Binder variants against a Microlunatus acyltransferase

The target is a 1-acyl-sn-glycerol-3-phosphate acyltransferase from Microlunatus.

Target sequence: MLADVTDDRARQQPVAAPGSPHGPVKPLAWSVIGLVDRLTVRDWRGTEKLPGADTGGVILAVNHISNVDPLVVGTFVARNGLWPRFLAKESLFGVPLLGAALRGIGQIPVHRRSAAARDALQHAVIALEQGGCVVIYPEGTITDDPLLWPMNGRSGAARLALQTGRPLIPVGQWGAERILYGKKRGWPRFLPRQRISMLVGDPVDLSDLRDRPVAEGARLATERLMDAITDLVAELRGS

Starting binder sequence: LLEKLKKYGEELRKAAKEYIDYAMKVVKKGEELSDEEYKEFYRLQDKFLDAFDKFIEIAEKVIAALQ

Predicted structure:
Amino acid sequence: MLADVTDDRARQQPVAAPGSPHGPVKPLAWSVIGLVDRLTVRDWRGTEKLPGADTGGVILAVNHISNVDPLVVGTFVARNGLWPRFLAKESLFGVPLLGAALRGIGQIPVHRRSAAARDALQHAVIALEQGGCVVIYPEGTITDDPLLWPMNGRSGAARLALQTGRPLIPVGQWGAERILYGKKRGWPRFLPRQRISMLVGDPVDLSDLRDRPVAEGARLATERLMDAITDLVAELRGS
Amino acid sequence: LLEKLKKYGEELRKAAKEYIDYAMKVVKKGEELSDEEYKEFYRLQDKFLDAFDKFIEIAEKVIAALQ
Repeated sequence: MLADVTDDRARQQPVAAPGSPHGPVKPLAWSVIGLVDRLTVRDWRGTEKLPGADTGGVILAVNHISNVDPLVVGTFVARNGLWPRFLAKESLFGVPLLGAALRGIGQIPVHRRSAAARDALQHAVIALEQGGCVVIYPEGTITDDPLLWPMNGRSGAARLALQTGRPLIPVGQWGAERILYGKKRGWPRFLPRQRISMLVGDPVDLSDLRDRPVAEGARLATERLMDAITDLVAELRGS
Repeated sequence: LLEKLKKYGEELRKAAKEYIDYAMKVVKKGEELSDEEYKEFYRLQDKFLDAFDKFIEIAEKVIAALQ
């Protein structure tokens, strides 16, 4: 019951997902994905709503409940024919080997110390124009809610969607908190294997917001996004 | 179960070391990989992941037996 067949099919896709790894980083990245596959029991729903890699850029907005989320969310995206491009602190790109690895797996640098929110979004806009899958945690950090319900979102994902016209797709996730709860930093508990659930929702309807002032449109879009994510999480937690 | 846990743990450790040593060598090279290097990288990856499968399966059986 290994995912060896799916690994072969992913490697044989007619169009490589934009941002996909190249060179020696490629087998290393797929090793990490293979380990996550083996350490989890995956429950992925609504995956037919994800666009193909050749349909242009997409923004996936996911709730954030664990420091291991990039592993399980990244695996989810990669196994569904896209390549996950997360935002990462720019200073990490300057670290030898780590910086090369982050660039090699297509991650997006952001300037945390810059007061210019425009600069933080600029690299994500470029990634979307390249047809990439930009993965954002709209909460900006792991939720402060003690039971890990989604909290208020920041406007970055909404602004990106309004600026680029690309689909903003909410994804709910649950189960990673059993591996490492919330902001906890200890050793993750991968055994026994935990069920990791993902539920893809319909793209957020932004059609009535494009003619509004940017700040108002982004605020309303963010509210819709977070409501959608919360509904998806509620469905996962009730199942 | 415990004898298999020890056996598969050692096999995993050995396979992991082989894979990591090769990966470090190739990453330090910093160049595009040849077809032969990709083949060897994936061969070692398969060996490592297969050893990991065996270890995880037995580890879960041991955990269940302790409950």

All structures here are computed rather than measured, so every effect on binding should be read as a prediction.

The Y19V/F41Y mutant is predicted to bind much more weakly than the starting design, which remains the current lead. Binder Y19 hydrogen-bonds to target S31 and the P27 backbone and rests against L28, while binder F41 covers target P24, P27 and L28. The mutant cannot be placed reliably on the target. Valine cannot form those hydrogen bonds, and Y41 brings a hydroxyl to a nonpolar patch, so either edit could be responsible.

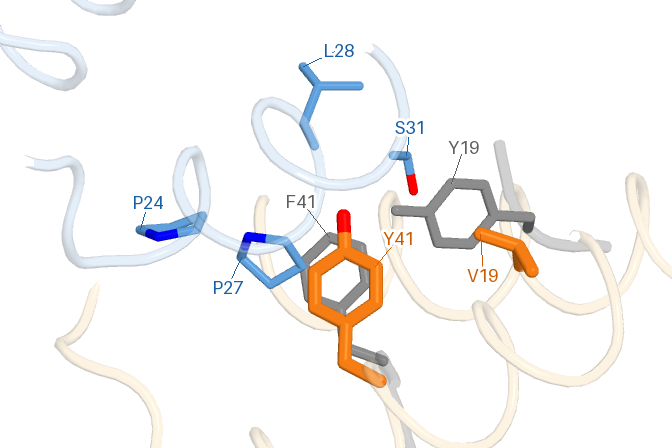
Y19V/F41Y near target P24, P27, L28 and S31, with old side chains in gray, new ones in orange and target residues in blue. In every panel, a dashed line is a polar contact in that particular model; the text counts only contacts that most of the models share.

Y42I underperforms the current lead in silico. Binder Y42 lies against target P27, and the model gives no dependable position for its replacement. Aromatic rings often stack well on proline, which a branched isoleucine may fail to match.

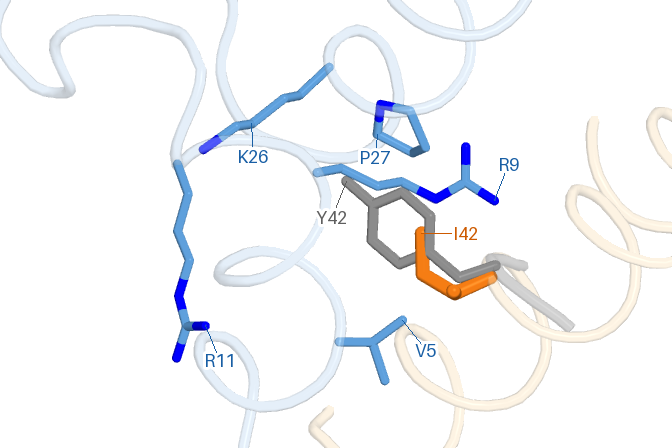
Y42I with target R11, K26 and P27.

Q45Y is expected to hurt binding. Binder Q45, in the second helix, hydrogen-bonds to target S31 and the P27 backbone. The mutant's binding mode is uncertain, but a large, rigid ring may fit poorly this close to the target helix.

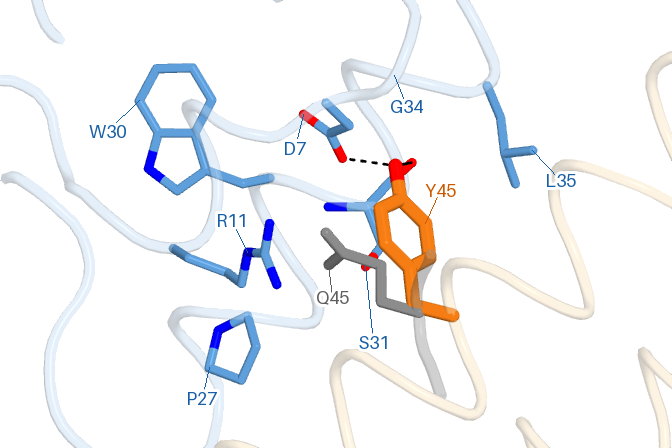
Q45Y with target P27, W30, S31 and G34.

Q45M is predicted to bind much more tightly and becomes the current lead. Methionine gives up the glutamine's hydrogen bonds and settles against target P27, W30 and S31. Elsewhere, the backbone of binder L49 gains a hydrogen bond to target R38, while binder V27 loosens from target P24. Together with Q45Y, this suggests that the site favors a flexible, nonpolar side chain over an amide or a bulky ring.

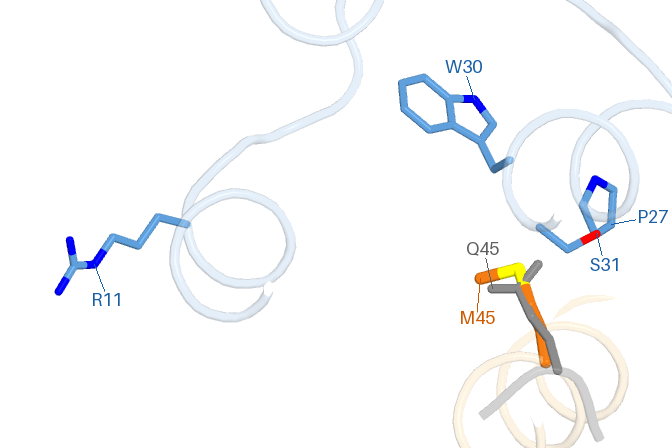
Q45M with target R11, P27, W30 and S31.

Added to Q45M, Y42D/L49Q underperforms by a wide margin in silico. In the current lead, binder Y42 meets target P27 and binder L49 lies across target G34, L35 and R38. No reliable complex emerges for the mutant. Both edits put polar groups at largely nonpolar contacts, where shedding water is probably costly, but their effects cannot be separated.

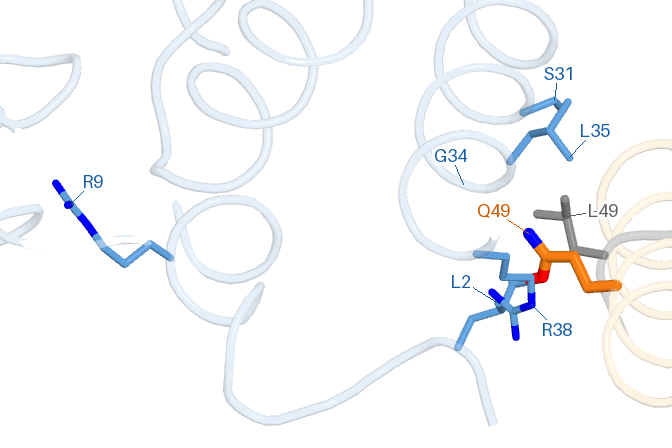
The L49Q edit of Y42D/L49Q, with target S31, G34, L35 and R38.

For Y19N/L49F, the prediction is much weaker binding. Asparagine is probably too short to reach target P27 and S31 as binder Y19 does, and phenylalanine may crowd the space that binder L49 fills beside target G34 and L35. Both explanations are tentative because the mutant's placement is unresolved.

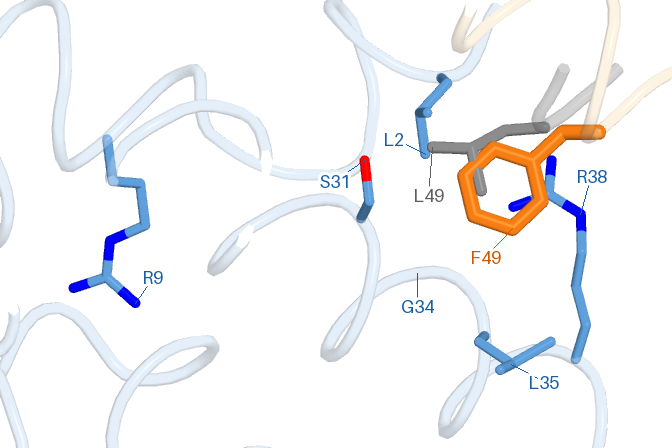
The L49F edit of Y19N/L49F, with target S31, G34, L35 and R38.

V27Y/F41V is expected to hurt binding. Binder V27 only grazes target P24, whereas Y27 reaches target P24, V25, L28, L97 and A101 and hydrogen-bonds to the backbones of L97 and A101. Binder V41, however, retains only target P27 from the patch that F41 covers. Binder M45 also loses target W30, and binder L49 loses its hydrogen bond to target R38. The added contacts apparently do not make up for these losses.

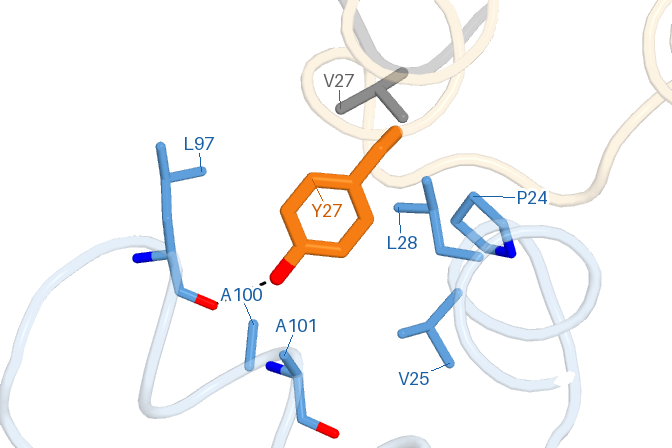
The V27Y edit of V27Y/F41V, with target P24, V25, L28, L97 and A101.

The F41V/D50Y mutant underperforms the current lead in silico. Binder position 41 again loses target P24 and L28, although binder V27 and A23, respectively, pick up contacts with them. Binder position 50 makes no lasting contact as either aspartate or tyrosine. Removal of the F41 ring is therefore the likelier cause, though no mutant tests it alone.

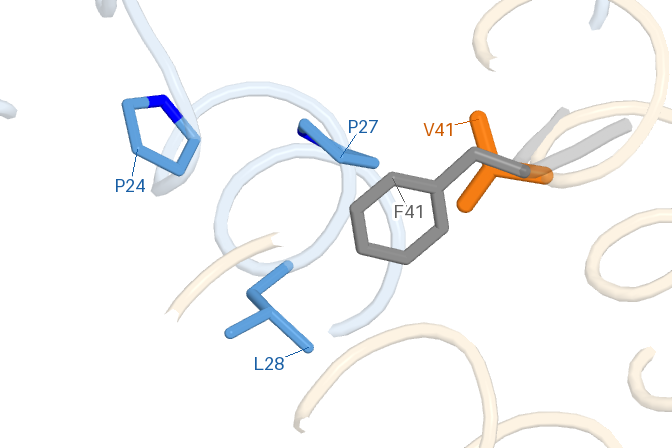
The F41V edit of F41V/D50Y, with target P24, P27 and L28.

L49Y is predicted to bind far more weakly. The tyrosine keeps target G34 and R38 and hydrogen-bonds to the S31 backbone, but the contact with target L35 and the backbone hydrogen bond to R38 disappear. One helical turn away, binder M45 loses target P27 and W30. The ring seems too large for this site and may disturb the fit of its neighbors.

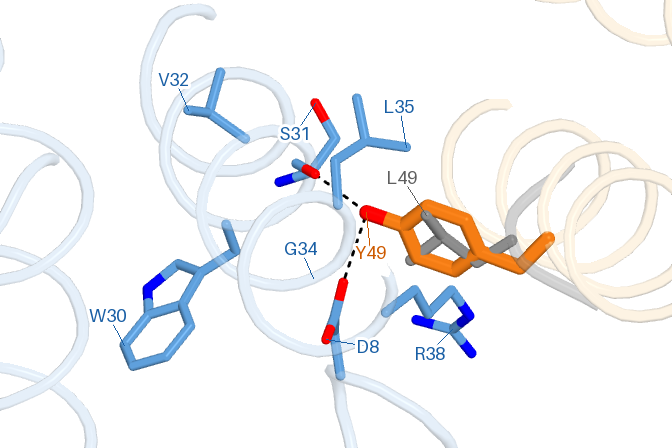
L49Y with target W30, S31, G34, L35 and R38.

F52I leaves predicted binding about the same and is not carried forward. Isoleucine keeps the phenylalanine's contacts with target L35 and R38 but no longer reaches L39, and binder F48 parts from target L35. Meanwhile, binder I56 gains target R38 and binder I63 gains target P192. These changes may offset each other, and an aromatic ring appears unnecessary here.

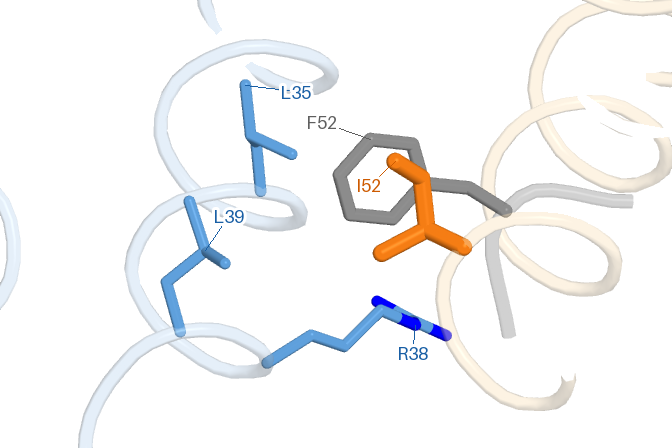
F52I with target L35, R38 and L39.

V26M outperforms the current lead in silico and is retained alongside Q45M. Binder V26, in the first helix, has no stable contact with the target, and M26 only brushes target P24. The adjacent binder V27 regains its contact with P24, which may mean that this end of the helix sits better. The contacts explain little beyond that.

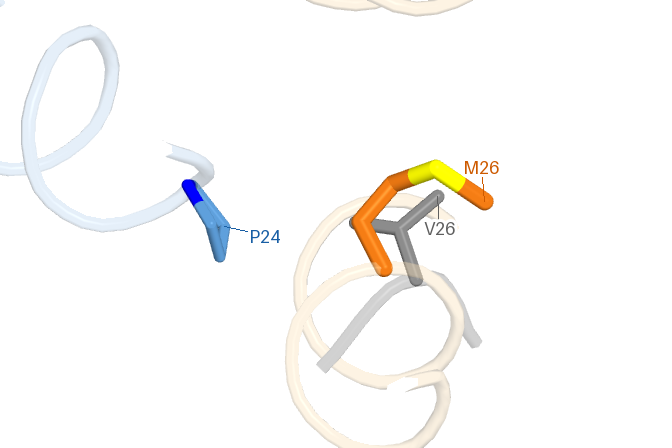
V26M with target P24.

On the V26M/Q45M background, Y19Q/Y38T is expected to hurt binding severely. The edits remove binder Y19, which hydrogen-bonds to target P27 and S31, and binder Y38, which touches target G23 and hydrogen-bonds to its backbone. The model does not settle on a bound arrangement. The shorter replacements probably cannot bridge the same gaps, though the share of each is unknown.

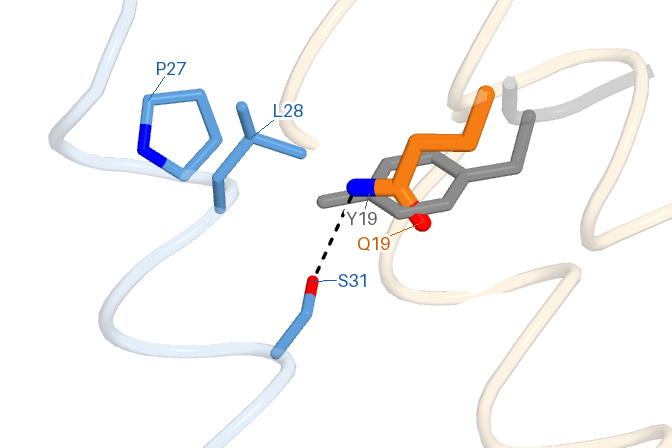
The Y19Q edit of Y19Q/Y38T, with target P27, L28 and S31.

With E60F, the binder is predicted to bind much more weakly. Binder E60 contacts target P192 and R193, forming a salt bridge with R193 and a hydrogen bond to its backbone. Phenylalanine lies along target L191, P192 and R193 but makes neither polar interaction, and binder I56 loses R193 as well. Nonpolar contact appears to be a poor substitute for charge pairing at this loop.

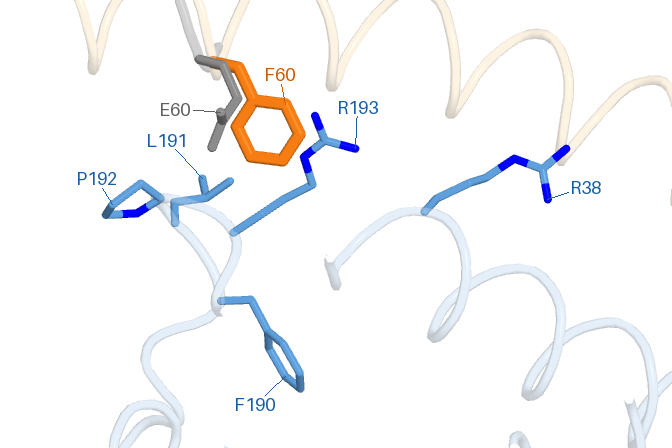
E60F with target L191, P192 and R193.

F52V/I56V is expected to help binding, and both edits join the current lead. Each position gives up target L39, with binder V52 still meeting target L35 and R38 and binder V56 still meeting target L191 and R193. Binder F48 loses target L35, while binder I63 gains target P192. Smaller side chains may let the second helix sit closer to the target loop. However, F52I produces similar shifts with no predicted benefit, so the contacts do not fully explain the gain, and neither edit can be credited alone.

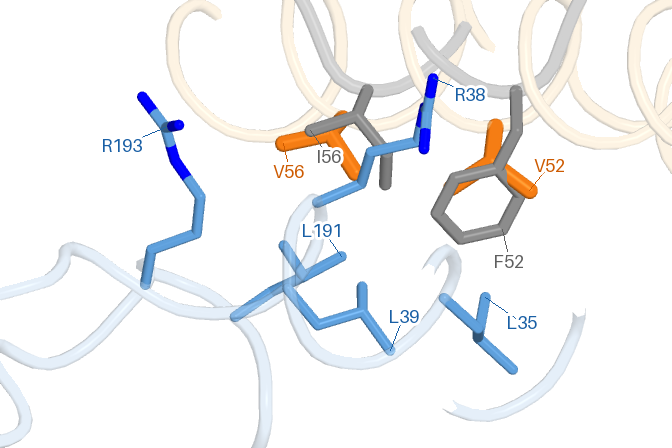
F52V/I56V with target L35, R38, L39, L191 and R193.

L49Y, now made on the lead carrying F52V/I56V, underperforms in silico. The tyrosine hydrogen-bonds to the backbones of target W30 and S31 but again forfeits target L35 and the backbone hydrogen bond to R38. Binder F48 recovers target L35, yet binder Y19 and F41 both lose target L28, and Y19 loses its hydrogen bond to target P27. As before, the ring seems to gain local hydrogen bonds at the expense of the surrounding fit.

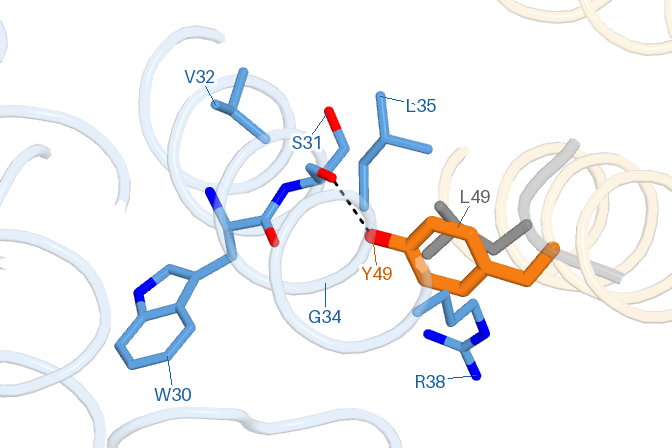
L49Y on the F52V/I56V background, with target W30, S31, G34, L35 and R38.

The highest-ranked variant is V26M/Q45M/F52V/I56V. It is predicted to bind much more tightly than the starting design, and its interface is modeled with confidence.

Final binder sequence: LLEKLKKYGEELRKAAKEYIDYAMKMVKKGEELSDEEYKEFYRLMDKFLDAVDKFVEIAEKVIAALQ

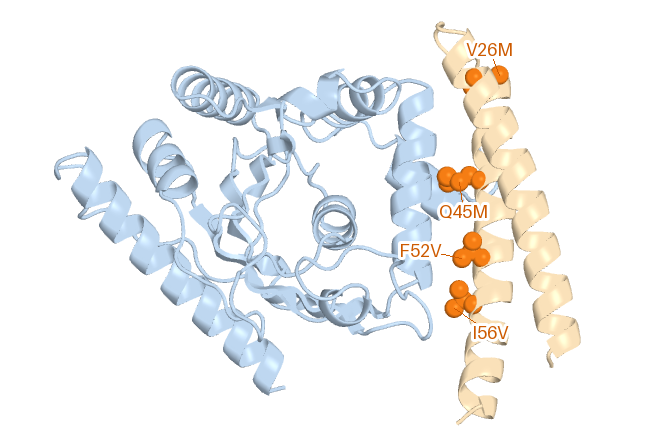
The final complex, with the target in pale blue, the binder in pale orange and the side chains that differ from the start as orange spheres.

The predictions favor a binder that covers the target helix from P24 to R38 and reaches the L191 to R193 loop. Around target G23 to S31, they favor aromatic residues: binder Y19 and Y38 for hydrogen bonding, and binder F41 and Y42 for covering the prolines. Of these, only Y42 is tested alone. Binder position 45 does best with a flexible, nonpolar methionine, although its only steady contact in the final model is target S31. Methionine is also favored at binder position 26, on the edge of the interface.

Farther along, the models favor leucine at binder position 49 against target G34, L35 and R38, and small nonpolar side chains together at 52 and 56. Acidic binder residues pair with the target's arginines, E60 with R193 and the untested D53 with R38. The changes to avoid are tyrosine at 45 or 49, smaller replacements for the aromatics at 19, 38, 41 and 42, and a nonpolar ring in place of the charge at 60.